The starting design is an antibody Fv, with a heavy chain (HC) and a light chain (LC), set against a histidine phosphatase family protein from Nitriliruptoria.

Target sequence: MPLLLLRHVHAGDRRSWDGDDRRRPASERGRRQAVGIVEQYADLPVRRILTSPYTRCVESVEPLAAARGVEVERDDALAEGVPLDVVHRLFAQAGPDAVLCSHGDVIGMVVRDLHDRGVDVGGPDGLRWAKGSTWLLAGADPRRPASVRYLPPPQRP

Starting design: VH: QVQLQQSGPELVRPGVSVKISCKGSGYTFTEYHMHWVKQSHAKSLEWIGVFIIGVDITNYNQKFKGRATMTVDKSSSTAYMELARLTSEDSAIYYCARAFFLDDFLGVMDYWGQGTSVTVSS VL: DIVLTQSPASLAVSLGQRATISCRASESLDLDGISLLNWFQQKPGQPPKLLISAASDLESGVPARFIGSGSGTDFSLNIHPVEEDDTAMYFCQQYFLGRFTFGGGTKLEIK

Numbering runs sequentially along each chain, not by an antibody scheme. Binder residues carry the prefix HC or LC, and unprefixed residues are the target's. All structures and binding changes here come from computation, not from the lab.

CDR-H3 sits at the centre of the interface. HC D104 forms salt bridges with R7 and R56, HC D103 pairs with K131, and HC F100, HC F101, HC L102 and HC F105 pack around them. CDR-H2 lays hydrophobic side chains along the stretch from D76 to V82, while the light chain reaches R7, R15, W129 and the helix bearing R112. Each mutant is built on, and compared with, the best design so far, called the incumbent.

## Mutant 1: CDR-H1 and CDR-L1

What binding outcome is expected from HC H33→F with LC D32→E?

Result: Likely improved, and this mutant becomes the incumbent.

HC H33 has no stable contact, whereas phenylalanine packs against E80. LC E32 keeps the aspartate's salt bridge to R7, using a side chain one carbon longer. Nearby, HC I52 picks up V82 and HC F105 picks up R7, although HC T30 loses its backbone hydrogen bond to R22. Closer packing may explain the gain, but neither replacement can be credited alone.

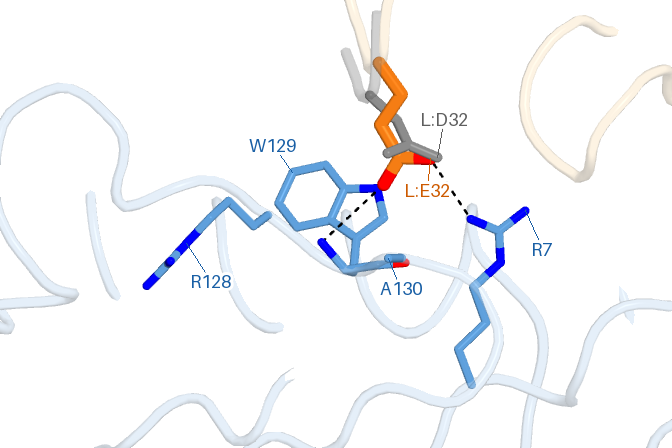
LC D32→E beside R7 and W129, with the old side chain gray, the new one orange and target residues blue. Throughout, dashed lines are the polar contacts of just the one model drawn; the text counts only contacts that most of the models share.

## Mutant 2: CDR-H2 and CDR-H3

Do HC G54→R and HC D104→E do anything to binding?

Result: Yes, they are predicted to weaken it greatly.

HC G54 only grazes R22, but arginine presses against it, bringing two positive charges together. HC E104 preserves the salt bridges to R7 and R56, yet loses packing on R7 and G104 and a backbone hydrogen bond with D105. Charge repulsion, an acid too long for its pocket, or both could be responsible.

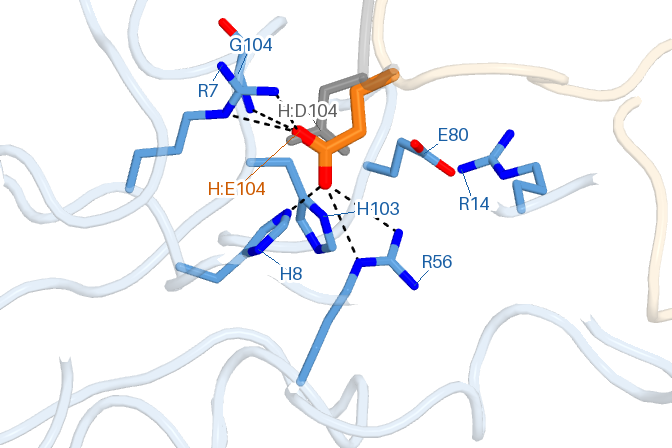
HC D104→E among R7, H8, R56, H103 and G104.

## Mutant 3: CDR-H3 and the LC framework

Is HC F100→W with LC S53→T affinity-enhancing, affinity-reducing or affinity-neutral?

Result: Affinity-neutral in the prediction, so the incumbent stays.

Tryptophan packs on R14 as phenylalanine does, and threonine keeps serine's hydrogen bond to R15. Each replacement preserves the relevant chemistry, a flat ring or a hydroxyl, which probably explains why so little changes.

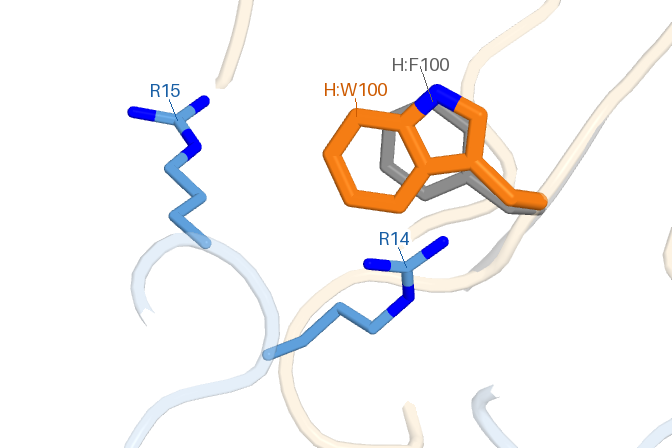
HC F100→W next to R14 and R15.

## Mutant 4: CDR-H1 and CDR-H2

Is the mutant with HC Y32→K and HC G54→L worth pursuing for binding?

Result: No, it is expected to bind far worse.

In the incumbent, HC Y32 brushes R14 and HC G54 brushes R22. The mutant cannot be placed reliably on the target, so its contacts are unknown. Lysine may be unwelcome near R14. Both mutants that replace HC G54 fare badly, hinting that the loop needs glycine's small size or flexibility, though each carries a second change.

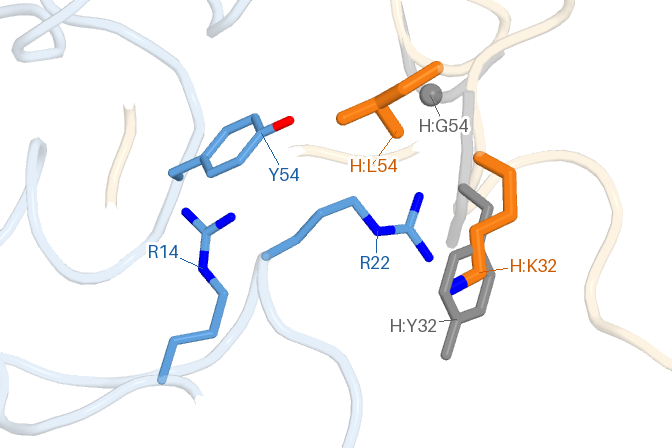
HC G54→L and HC Y32→K, with R14, R22 and Y54 of the target.

## Mutant 5: CDR-H2 and CDR-H3

What is the net effect of HC N59→T with HC F100→E?

Result: A large net loss in predicted binding.

HC N59 rests on P83 and HC F100 on R14 in the incumbent, but the model finds no dependable arrangement for the mutant. Glutamate might seem a natural partner for arginine. Since tryptophan is tolerated here, however, a broad ring may matter more than opposite charge. The branched threonine could equally be at fault.

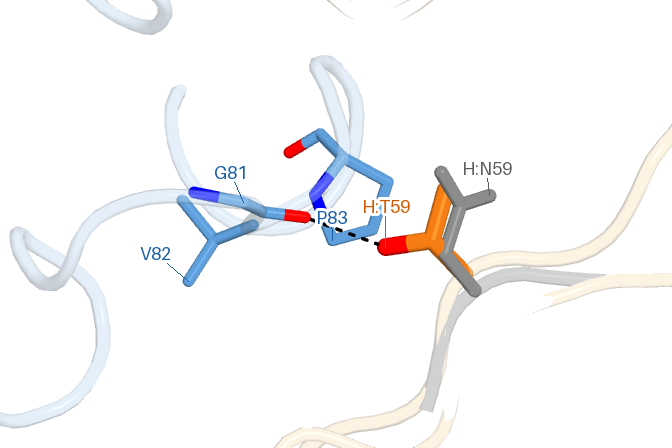
HC N59→T near G81, V82 and P83.

## Mutant 6: CDR-H1 and CDR-H3

How should HC F33→M with HC D103→S compare with the incumbent?

Result: Binding is likely improved, and both replacements are carried forward.

Each gives up a contact: methionine no longer packs on E80, and serine drops the salt bridge to K131 and just skims R14. The gains appear elsewhere. HC D104 trades its contacts with H8 for a salt bridge to R14, while HC F101 and HC T30 gain backbone hydrogen bonds to R14 and R22, respectively. Removing one of two adjacent acids may let CDR-H3 settle better, but the two contributions cannot be separated.

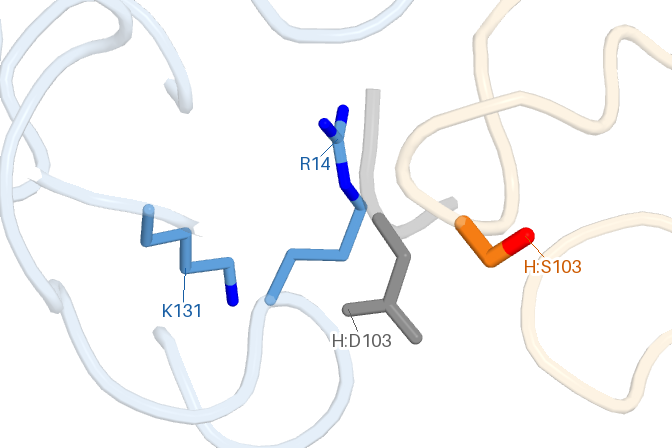
HC D103→S with R14 and K131.

## Mutant 7: CDR-H3

Does HC F105→W affect binding at all?

Result: Yes, it sharply weakens the computed binding.

Phenylalanine packs on G104, D105 and W129. Tryptophan keeps all three and adds R7, but HC F101 loses its backbone hydrogen bond to R14 and HC D104 comes close to the like-charged E80. The larger ring seems to nudge the loop out of place. This single replacement shows that touching more of the target need not help.

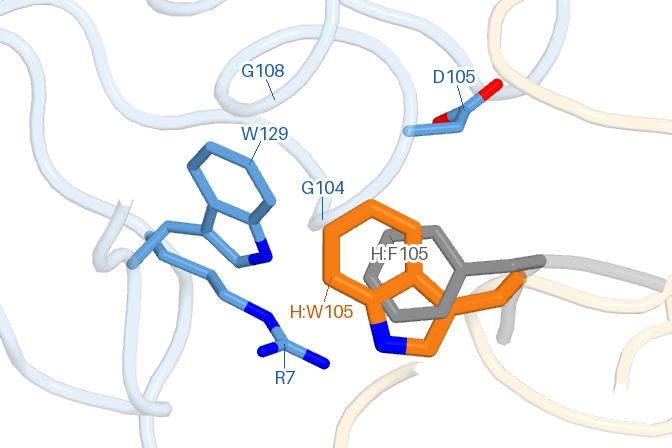
HC F105→W among R7, G104, D105 and W129.

## Mutant 8: CDR-H3

How would you categorise the effect of HC F101→K with HC F105→E on affinity?

Result: Strongly affinity-reducing, according to the model.

The incumbent's rings cover E80 and G81 on one side and G104, D105 and W129 on the other. With both turned into charges, no trustworthy complex emerges. Exposed glycines offer flat surfaces that suit rings, so lost packing is a plausible cause, and the glutamate could also be repelled by D105.

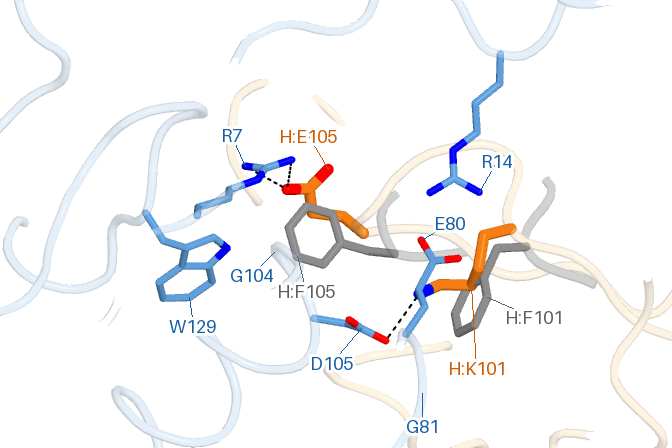
HC F101→K and HC F105→E, with E80, G81, G104, D105 and W129.

## Mutant 9: CDR-H3

Is HC L102→Y worth pursuing?

Result: No, its predicted binding is much worse.

Tyrosine retains leucine's packing on R15 and adds a hydrogen bond to it. However, HC D104 loses its salt bridges to R14 and K131, turning toward H8, G104 and E80, and HC F101 loses its backbone bond to R14. The local gain apparently comes at the cost of the loop's wider network.

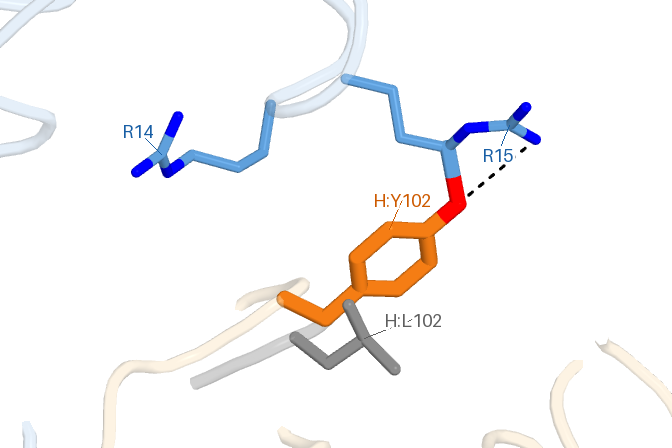
HC L102→Y beside R14 and R15.

## Mutant 10: CDR-H3

What net effect does HC G107→L have on binding?

Result: A net gain in predicted binding, making this mutant the incumbent.

Neither glycine nor leucine holds a contact with the target. LC L97 gains packing on W129, but HC D104 nears E80 and LC R99 nears R112, both like-charge pairings. The contacts therefore do not readily explain the gain. Leucine may stiffen CDR-H3 or support it from within the antibody.

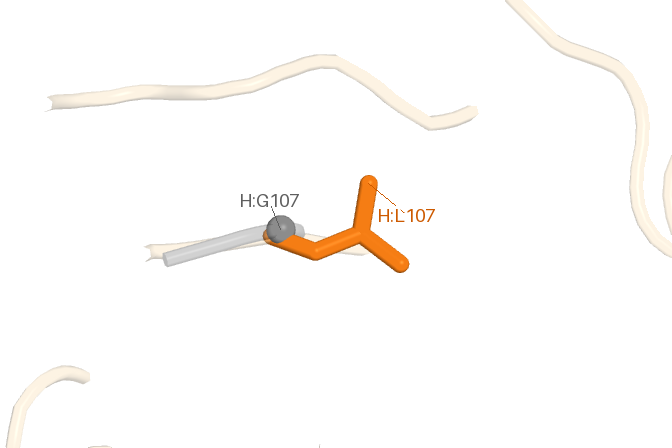
HC G107→L, with no target residue near enough to be drawn.

## Mutant 11: CDR-H2 and CDR-L1

What outcome do you expect from HC V55→A with LC E32→D?

Result: Binding is likely comparable to the incumbent's, and neither replacement is kept.

Alanine still touches D76 but no longer reaches A79. Aspartate, which pairs with R7 in the starting design, loses that salt bridge here and only grazes W129. LC L97 also slips off W129. These contacts seem to be dispensable in this setting.

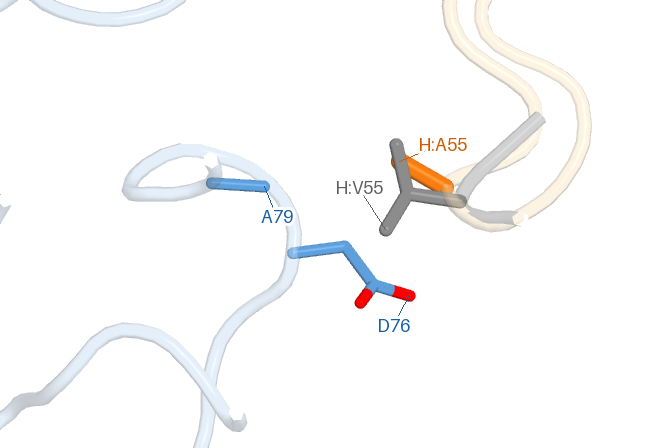
HC V55→A next to D76 and A79.

## Mutant 12: CDR-H2 and CDR-H3

Do HC I57→T and HC F101→L change binding?

Result: Yes, the model has them weakening it severely.

Isoleucine spans D76, V82 and V86, whereas the smaller, polar threonine reaches only V82. Leucine keeps E80 but exchanges G81 for D105, and HC D104 loses its salt bridge to K131. Both replacements shrink a hydrophobic side chain, and either could account for the loss.

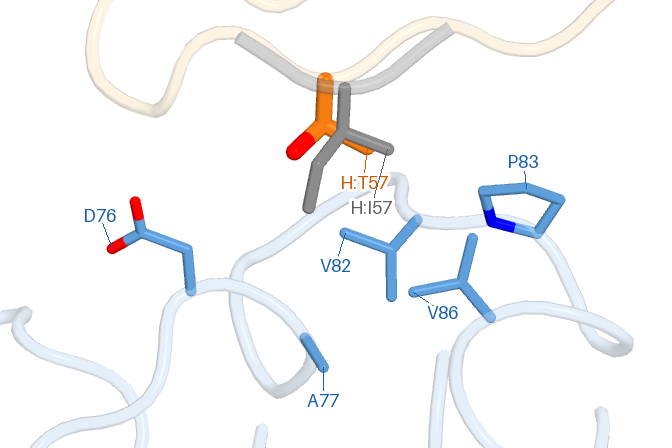
HC I57→T near D76, V82 and V86.

## Mutant 13: CDR-L1

Would you class LC L31→F as enhancing, reducing or neutral for affinity?

Result: Affinity-reducing in the prediction, so it is not kept.

Leucine makes only glancing contact with W129 in the incumbent, while phenylalanine packs against it. HC D104 also moves away from E80. Both changes look favorable, so the contacts leave the loss unexplained. The rigid ring may fit CDR-L1 poorly.

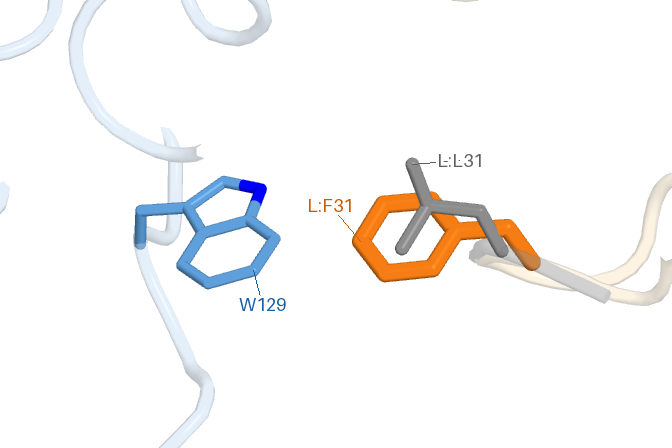
LC L31→F beside W129.

## Mutant 14: CDR-L1 and CDR-L3

Is LC L31→I with LC R99→G worth pursuing?

Result: Not for binding, which is predicted to stay about the same.

Isoleucine packs on W129, and glycine removes the positive charge near R112. LC E32 gains a hydrogen bond to W129, but LC L97 loses its packing there. These effects may offset each other. Neither replacement of LC L31 gives a better mutant, despite closer contact with W129.

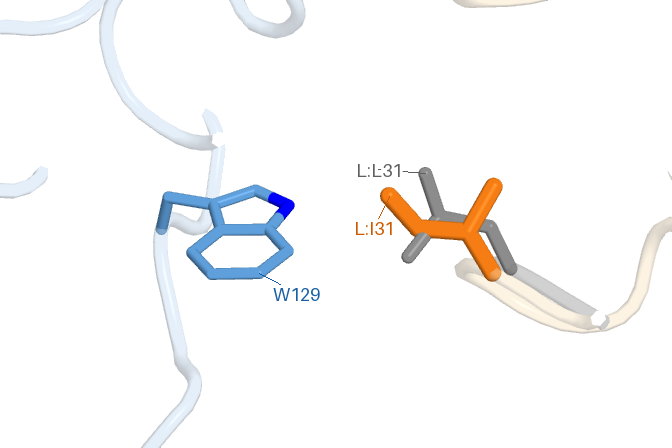
LC L31→I beside W129.

## What this target wants

The best design is mutant 10, which differs from the start by HC H33→M, HC D103→S, HC G107→L and LC D32→E. Its modelled interface is confident, and its predicted binding is far better than the starting design's.

Final design: VH: QVQLQQSGPELVRPGVSVKISCKGSGYTFTEYMMHWVKQSHAKSLEWIGVFIIGVDITNYNQKFKGRATMTVDKSSSTAYMELARLTSEDSAIYYCARAFFLSDFLLVMDYWGQGTSVTVSS VL: DIVLTQSPASLAVSLGQRATISCRASESLDLEGISLLNWFQQKPGQPPKLLISAASDLESGVPARFIGSGSGTDFSLNIHPVEEDDTAMYFCQQYFLGRFTFGGGTKLEIK

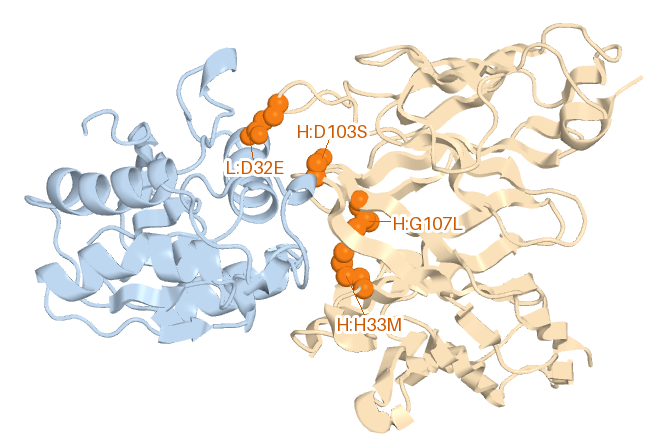
The final complex, with the target pale blue, the binder pale orange and the side chains that differ from the start as orange spheres.

The predictions favor a CDR-H3 with a short acid, HC D104, held among R7, R14 and K131. Phenylalanines flank it, HC F101 on E80 and G81 and HC F105 on G104, D105 and W129. The loop does well with a ring at HC 100, serine at HC 103 and leucine at HC 102 and HC 107, the last without touching the target.

Around this centre, the favored design puts hydrophobic HC I52 and HC I57 on the V82 patch and LC L97 against M109, R112 and W129. Salt bridges join LC E32 to R7 and HC K65 to D85, though the former appears dispensable and the latter is untested.

The predictions argue most directly against bulkier rings at HC 102, HC 105 and LC 31. On evidence from paired replacements, they also discourage lengthening HC D104, replacing HC G54, shrinking HC I57 or HC F101, and swapping the CDR-H3 rings for charges. Overall, they favor keeping CDR-H3 well seated over adding any one contact.